User: The target is a Mor transcription activator domain-containing protein from Bacillota, possibly just one domain of it: MSKNERALNKLKSLVDADVYIKLLVMFAGETIYFPAAGSPKDKQERNRAIQQEYYSGASVPDLMELYGLSESQIRRIIAKVG

The starting binder is this antibody Fv: VH: QVQLQESGPGLVAPSQSLSITCTVSGFSLTDYMVNWVRQPPGKGLEWLGMIKDVGAINYNSALKSRLSISKDNSKSQVFLKMNSLHTDDTARYYCARNYKTGMKYWGQGTTLTVSS VL: DIVLTQSPASLSASVGETVTITCRASGNVGNNLAWYQQKQGKSPQLLVYYASNLADGVPSRFSGSGSGTQYSLKINSLQPEDFGSYYCQHNGITEATFGGGTKLEIK

In silico complex, binder last:
């Protein structure tokens, strides 16, 4: 089984069958690259958004849920003056 | 369930002071921020201020000289005080809790009438 | 500091129509813009936060968009329960601001 066939099987298992067929039609003949998570630029942008949201009134519990980060991670991010 | 409820005097004479209490349940005031918002009859929403989880306060700069916001974390209460009332302060007063950058949870509001 | 100007101030539309309400900020608000619905005699209800994120329980016919100084709320296929007033709102670092409102009436 090719690497591409394994990736398609993963995608098929994550969505409804009708959505999967629409994706095959929409992206026929194209290649989609899924970048690795956690690039330094992506983290910098995320952290800036977290800081802006907190100082605009977002709570620490809500930020933990929305960004999937621990309380200590959120508090470290908002303790940095932007 | 997150709930907020405002209570206030209803009717106040001009030049007097307003005191409104927001009683909250379903969350801790040490974790979440609470806003005060008012709405004059037939008019739009006006933000008055926000007390933060850590106790710091942001005020509407146009009203700051007359406003005081405070809280008692142990009683789950937030307080709005406003001095030198005039008839333009007649409005429905709300407290509201943030969810992210929006006010998702609102009290029913309490009406203040300023009349001589 | 930031002023939010909503357009139009009032709007008449029929059930089933699609409408768009706009909010212009006097400066860049960095997508920190929320939309609220208020039905007569009721408290405001959060529809959209951070320009484009639908609040929980809000029907998918509502959508927010925009960036910088220009933002829009779109309501596809209006329902009878969608008539009321709509407000945009920005949370600045020191101060929050509401737009002047848009009244959406049945035609």
């Amino acid at each position: 089984m090719s690497k591409n066939e394994r990736a398609l099987n993963k995608l098929k298992s994550l969505v409804d069958a009708d959505v999967y067929i629409k994706l095959l039609v929409m992206f026929a003949g194209e290649t989609i690259y899924f970048p690795a998570a956690g690039s330094p630029k992506d983290k910098q942008e995320r952290n800036r958004a977290i800081q802006q949201e907190y100082y605009s009134g977002a709570s620490v519990p809500d930020l933990m849920e929305l960004y999937g980060l621990s309380e200590s991670q959120i508090r470290r991010i908002i303790a940095k003056v932007g | 369930q997150v709930q907020l409820q405002e209570s206030g005097p209803g009717l106040v004479a001009p030049s007097q002071s307003l005191s409104i209490t927001c009683t909250v349940s379903g969350f801790s005031l040490t974790d979440y921020m609470v806003n005060w918002v008012r709405q004059p009859p037939g008019k739009g929403l006006e933000w008055l201020g926000m007390i933060k989880d850590v106790g710091a306060i942001n005020y509407n700069s146009a009203l700051k000289s007359r406003l005081s916001i405070s809280k008692d974390n142990s009683k789950s209460q937030v307080f709005l005080k406003m001095n030198s009332l005039h008839t333009d302060d007649t409005a429905r007063y709300y407290c509201a809790r943030n969810y992210k950058t929006g006010m998702k949870y609102w009290g029913q509001g309490t009406t203040l009438t300023v009349s001589s | 500091d930031i002023v939010l100007t909503q357009s139009p101030a009032s709007l008449s539309a029929s059930v089933g129509e699609t409408v768009t309400i706009t909010c212009r900020a006097s400066g860049n608000v960095g997508n920190n813009l929320a939309w609220y619905q208020q039905k007569q005699g009721k408290s405001p209800q959060l529809l959209v936060y951070y320009a484009s994120n639908l609040a929980d329980g809000v029907p998918s016919r509502f959508s927010g968009s925009g960036s910088g100084t220009q933002y829009s709320l779109k309501i596809n296929s209006l329902q009878p329960e969608d008539f009321g007033s709509y407000y945009c709102q920005h949370n600045g670092i020191t101060e929050a601001t509401f737009g002047g409102g848009t009244k959406l009436e049945i035609k």

Where does it sit?

Advisor: It sits over the target's Gly57–Ala58–Ser59 loop and the flanking helices. The heavy chain covers the loop and reaches target Glu53, Tyr54, Pro61, Asp62 and Leu66, while the light chain meets target Tyr55 and Ser56. Numbering runs sequentially along each chain, with no antibody scheme.

All structures and binding outcomes here are computed, not measured. Each variant is compared with the template, the best design up to that point.

User: What does serine do in place of light Asn91?

Advisor: The asparagine, in CDR-L3, lies against target Ser56 and hydrogen-bonds to it through its own backbone. Predicted affinity rises, and this variant becomes the template. Serine makes the same contacts, so they don't explain the gain, though a smaller side chain may fit more easily.

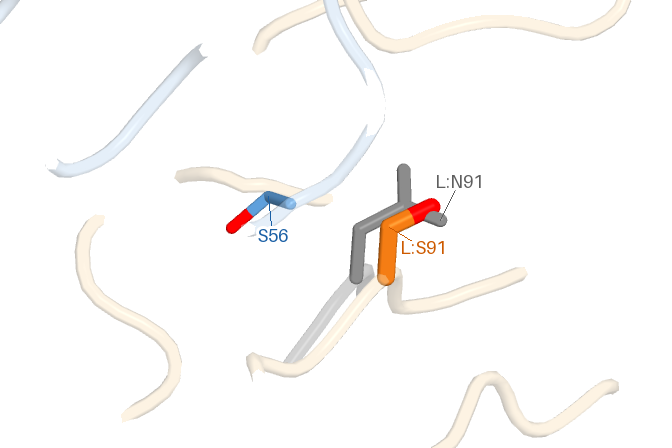
Serine (orange, new) in place of light Asn91 (gray, old), beside target Ser56 (blue). Throughout, dashed lines are the polar contacts of just the one model drawn; the text goes by what most predictions agree on, which may be fewer bonds.

User: And proline in place of heavy Asp53?

Advisor: This CDR-H2 aspartate touches and hydrogen-bonds to target Tyr54, and forms a salt bridge with target Arg75. The mutation is predicted to be very harmful. No reliable pose emerges. Proline can supply neither polar interaction, which is the likely cause, and it may also distort the loop.

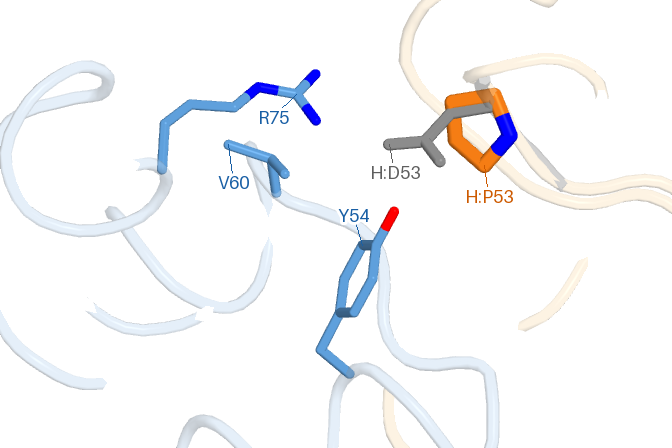
Proline in place of heavy Asp53, overlaid on the template's pose, with target Tyr54, Val60 and Arg75.

User: What about lysine in place of heavy Tyr32?

Advisor: The tyrosine, in CDR-H1, rests on target Ser59 and Pro61. Predicted affinity falls sharply. The variant cannot be placed with confidence, so the cause is uncertain; a charged side chain may be poorly accommodated against that uncharged patch.

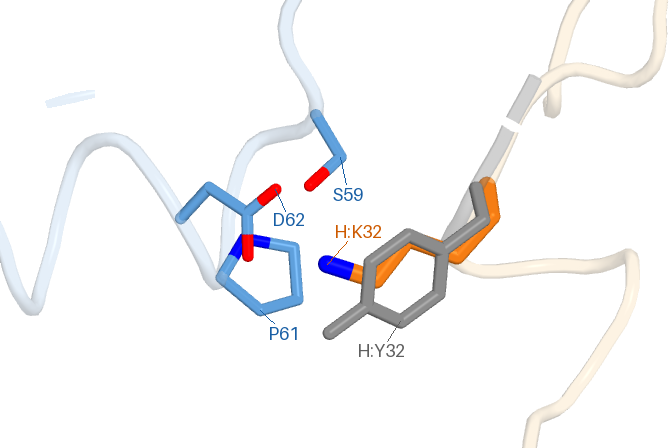
Lysine in place of heavy Tyr32, overlaid on the template's pose, with target Ser59, Pro61 and Asp62.

User: How does serine fare in place of heavy Asn98?

Advisor: This CDR-H3 asparagine touches target Gly57 and hydrogen-bonds to its backbone. The variant scores about level with the template, which stays. Serine bonds to target Ser59 instead, as does the backbone of heavy Met33. Heavy Lys100 gains a salt bridge with target Glu65 and light Tyr50 a hydrogen bond to target Glu53, while heavy Tyr99 leaves target Asp62. The gains and losses apparently cancel.

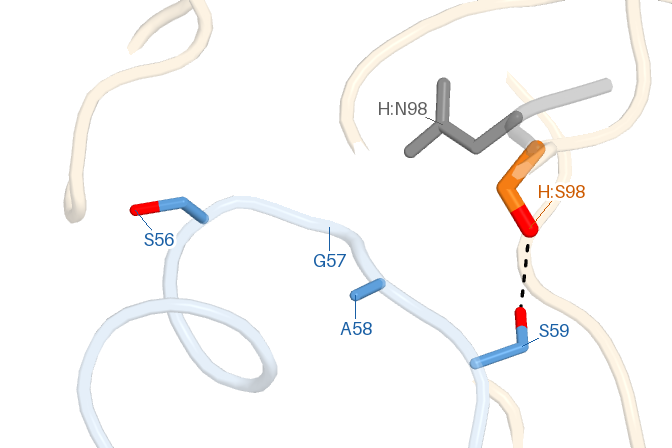
Serine in place of heavy Asn98, with target Ser56, Gly57, Ala58 and Ser59.

User: Suppose tryptophan goes in place of heavy Asp53.

Advisor: That replaces the partner of target Tyr54 and Arg75. It is predicted to destabilize the complex severely, and again there is no dependable pose. Tryptophan's bulk may crowd the site, but since proline also fares badly, losing the carboxylate is the simpler explanation.

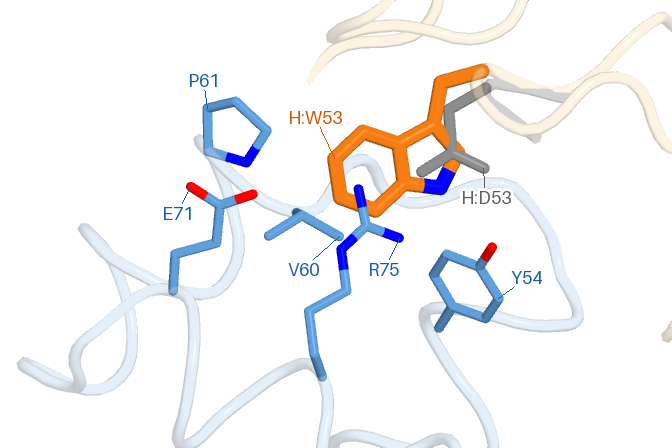
Tryptophan in place of heavy Asp53, overlaid on the template's pose, with target Tyr54, Val60, Pro61, Glu71 and Arg75.

User: And glutamine in place of heavy Tyr32?

Advisor: This removes the ring lying on target Ser59 and Pro61. It is predicted to be harmless, without improving on the template. Glutamine hydrogen-bonds to target Ser59, which may make up for the lost packing. Unlike lysine, it is neutral.

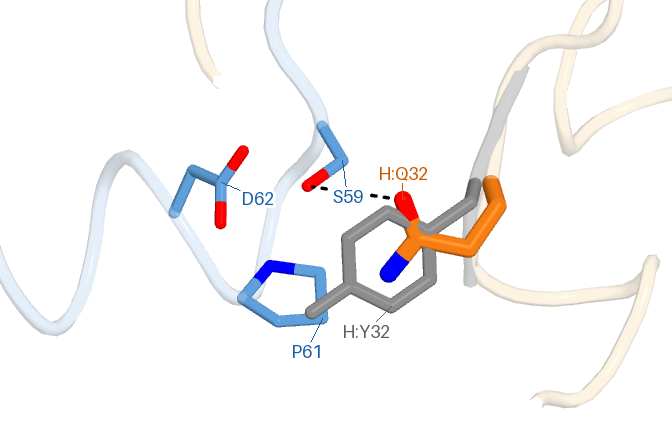
Glutamine in place of heavy Tyr32, with target Ser59, Pro61 and Asp62.

User: What happens with isoleucine in place of heavy Tyr99?

Advisor: The tyrosine, in CDR-H3, leans on target Asp62. Predicted affinity is essentially unchanged, and the template stays. Isoleucine only grazes that aspartate. Heavy Thr101 gains contact with target Ser56 and light Tyr50 with target Glu53, while heavy Asn98 loses its packing on target Gly57. The ring seems dispensable.

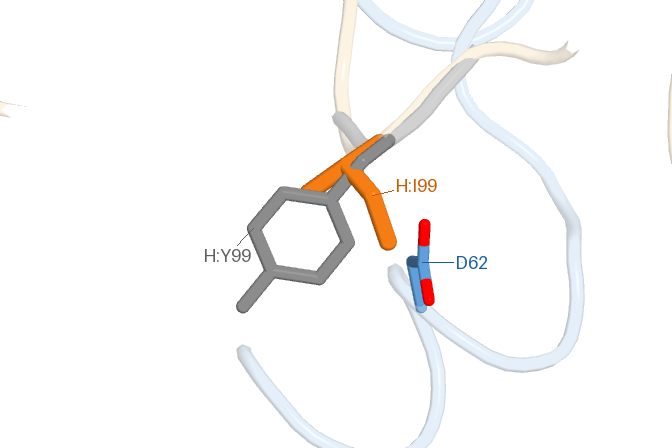
Isoleucine in place of heavy Tyr99, near target Asp62, with the template overlaid on the new pose.

User: And aspartate in place of heavy Tyr99?

Advisor: The same contact with target Asp62 is at stake. This mutation is predicted to be harmful. It brings two negative charges close together, and since isoleucine is tolerated, repulsion is a likelier cause than the missing ring.

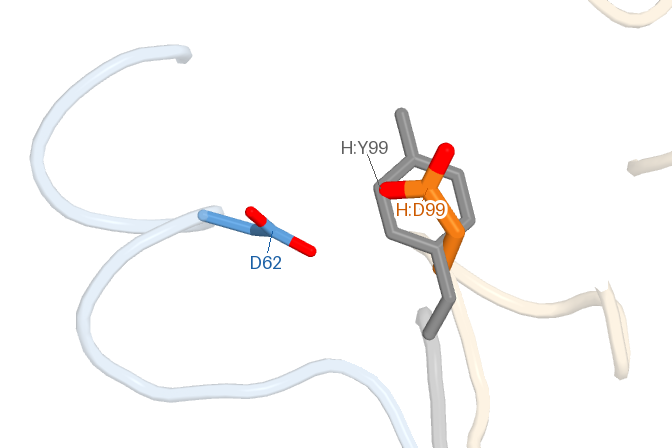
Aspartate in place of heavy Tyr99, near target Asp62.

User: What about arginine in place of heavy Lys100?

Advisor: In the template, this CDR-H3 lysine hydrogen-bonds to target Asp62 through its backbone. The mutation is predicted to stabilize the complex and joins light Ser91 in the template. Arginine keeps that bond, forms a salt bridge with target Glu53 and lies against target Leu66; heavy Thr101 also meets target Ser56. The charge is unchanged, so the benefit probably comes from arginine's longer reach and broad guanidinium group.

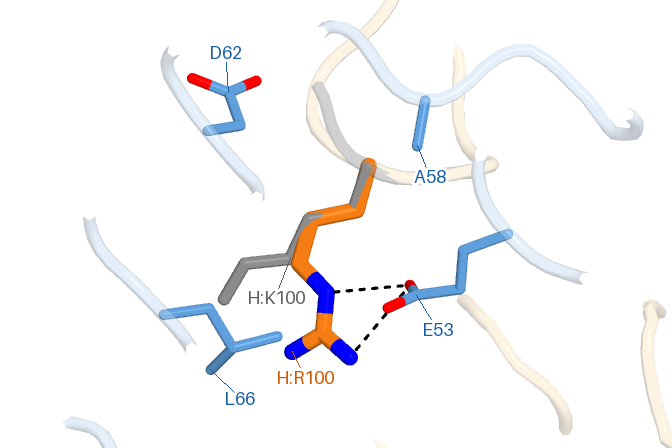
Arginine in place of heavy Lys100, with target Glu53, Ala58, Asp62 and Leu66 and the previous template overlaid on the new pose.

User: How about arginine in place of light Ser91?

Advisor: The serine touches target Ser56 and bonds to it through its own backbone. The variant scores below the template. Arginine still touches target Ser56, now bonding to that residue's backbone, but heavy Met50 loses contact with target Gly57. The larger side chain may nudge the target loop out of place.

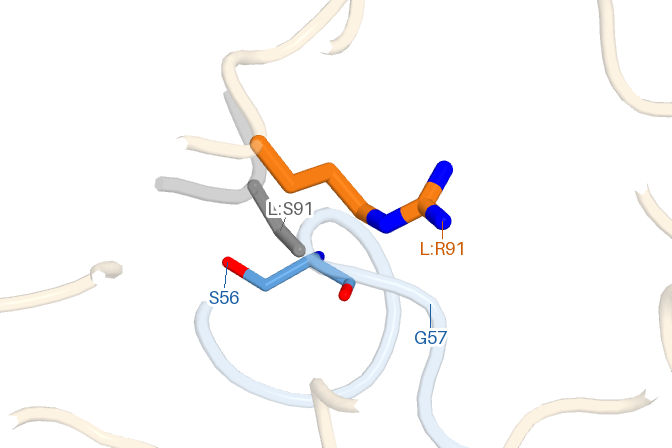
Arginine in place of light Ser91, with target Ser56 and Gly57.

User: What does phenylalanine do in place of heavy Tyr99?

Advisor: It removes the hydroxyl from the ring that leans on target Asp62. The change is predicted to be neutral and is not kept. Phenylalanine makes the same contact, suggesting that the hydroxyl adds little.

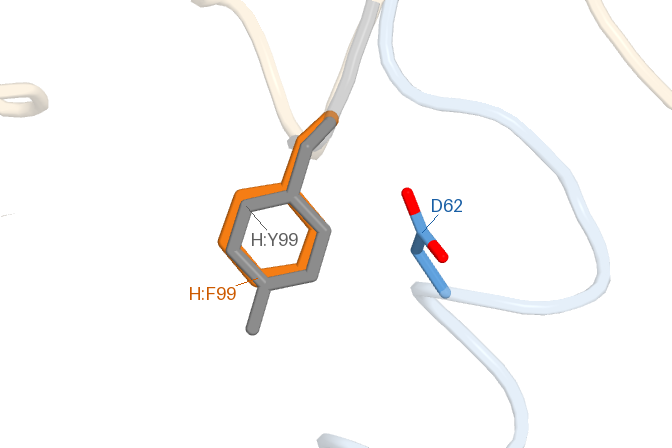
Phenylalanine in place of heavy Tyr99, near target Asp62, with the template overlaid on the new pose.

User: And phenylalanine in place of heavy Tyr32?

Advisor: In the current template, the tyrosine rests on target Ser59 and Pro61 and also hydrogen-bonds to target Asp62. Predicted affinity holds steady, so tyrosine stays. Phenylalanine keeps the packing without the hydrogen bond, which therefore seems to be worth little.

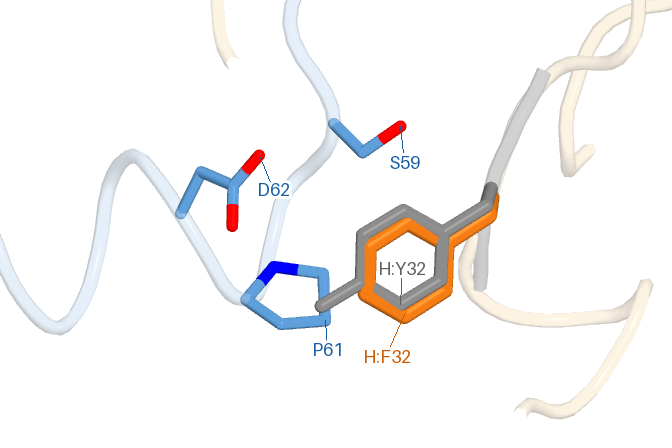
Phenylalanine in place of heavy Tyr32, with target Ser59, Pro61 and Asp62.

User: What about phenylalanine in place of light Ser91?

Advisor: The serine offers target Ser56 close contact and a backbone hydrogen bond. Predicted affinity is lower with the mutation. The ring touches target Ser56, but the bond disappears, and heavy Met50 again parts from target Gly57. As with arginine, bulk is the likely problem.

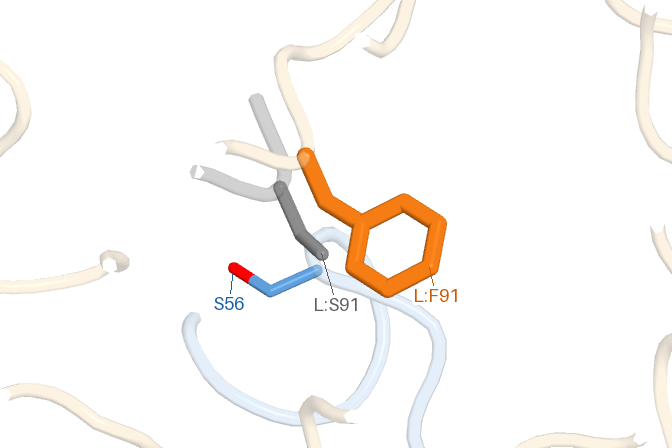
Phenylalanine in place of light Ser91, beside target Ser56.

User: And phenylalanine in place of heavy Lys52?

Advisor: This CDR-H2 lysine only brushes target Tyr55. The mutation is predicted to be helpful and enters the template alongside light Ser91 and heavy Arg100. Phenylalanine settles against both target Tyr54 and Tyr55, and heavy Met33 gains contact with target Ala58 and Ser59. A flat, hydrophobic ring probably suits two tyrosines better than a flexible, charged chain does.

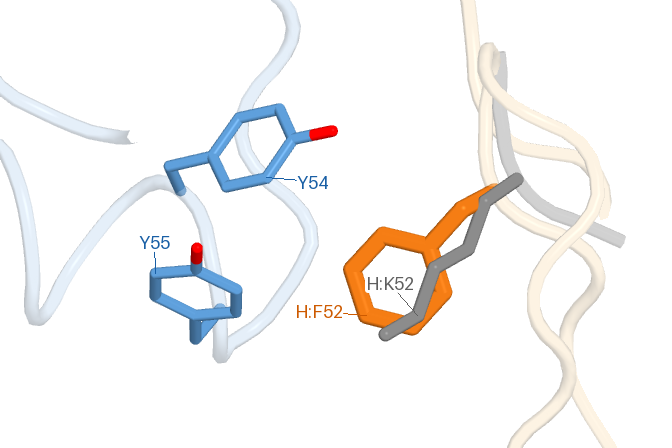
Phenylalanine in place of heavy Lys52, with target Tyr54 and Tyr55.

User: How does leucine fare in place of light Ser91?

Advisor: The serine still touches target Ser56 and bonds to it through the backbone. Leucine is predicted to destabilize the complex, so serine stays. Both contacts survive, and heavy Asn98 gains packing on target Gly57, but heavy Thr101 loses target Ser56. These shifts don't clearly explain the drop, though every larger residue tried here, including the original asparagine, scores below serine.

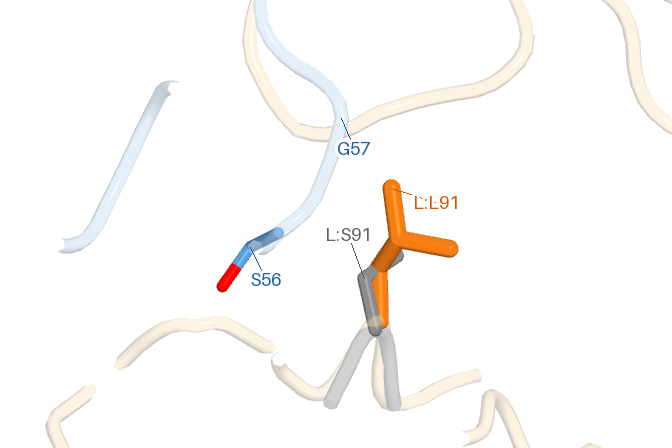
Leucine in place of light Ser91, with target Ser56 and Gly57.

User: What happens with histidine in place of heavy Tyr99?

Advisor: The tyrosine's contact is still with target Asp62. The variant scores about the same as the template and is not adopted. Histidine hardly reaches the aspartate, which supports the idea that close packing here matters little.

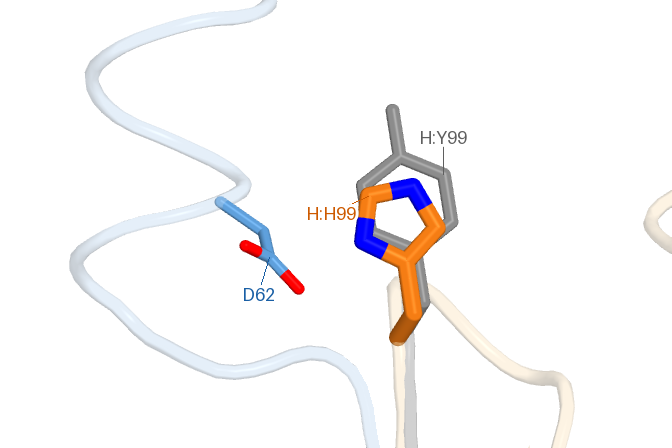
Histidine in place of heavy Tyr99, near target Asp62.

User: And isoleucine in place of light Val29?

Advisor: This CDR-L1 valine has no consistent contact with the target. The mutation is predicted to be harmless but brings no gain, so valine stays. Isoleucine makes no consistent contact either, and one extra carbon away from the interface presumably changes little.

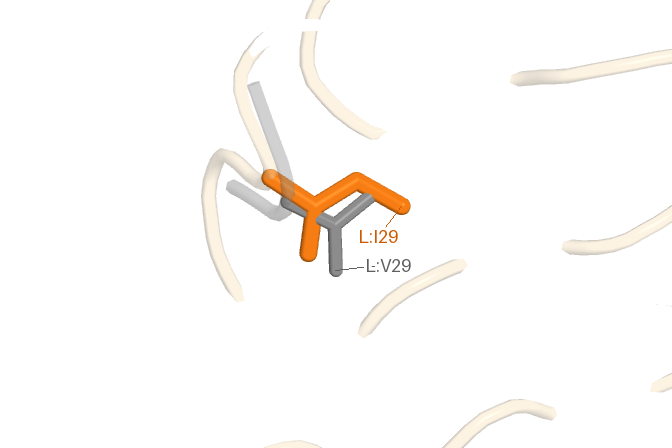
Isoleucine in place of light Val29, with no target residue close enough to show.

User: Which design comes out best overall?

Advisor: The template carrying light Ser91, heavy Arg100 and heavy Phe52. Its predicted affinity is far higher than the starting antibody's, although confidence in the modelled interface is only moderate.

Its sequence is: VH: QVQLQESGPGLVAPSQSLSITCTVSGFSLTDYMVNWVRQPPGKGLEWLGMIFDVGAINYNSALKSRLSISKDNSKSQVFLKMNSLHTDDTARYYCARNYRTGMKYWGQGTTLTVSS VL: DIVLTQSPASLSASVGETVTITCRASGNVGNNLAWYQQKQGKSPQLLVYYASNLADGVPSRFSGSGSGTQYSLKINSLQPEDFGSYYCQHSGITEATFGGGTKLEIK

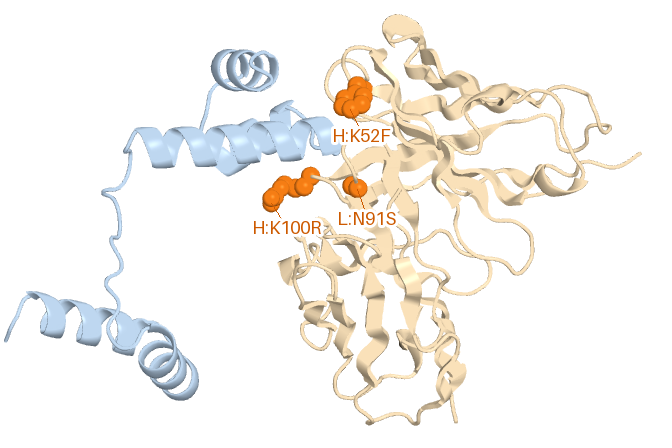
The whole final complex, with the target pale blue, the binder pale orange and the side chains that differ from the start as orange spheres.

User: So what does this target want from a binder?

Advisor: The predictions favor aspartate at heavy 53, pairing with target Tyr54 and Arg75, and an aromatic ring at heavy 52 against target Tyr54 and Tyr55. They favor arginine at heavy 100, reaching target Glu53 and Leu66 while its backbone holds target Asp62, and a small serine at light 91 beside target Ser56. Heavy Met33, Met50 and Asn98 cover the target loop; serine does about as well at heavy 98, and the methionines are untested.

Two other positions are more forgiving. Heavy 32, by target Ser59 and Pro61, accepts tyrosine, phenylalanine or glutamine, and heavy 99 accepts tyrosine, phenylalanine, isoleucine or histidine. The predictions argue against replacing heavy Asp53 with proline or tryptophan, putting lysine at heavy 32, adding bulk at light 91, or setting a negative charge at heavy 99 next to target Asp62.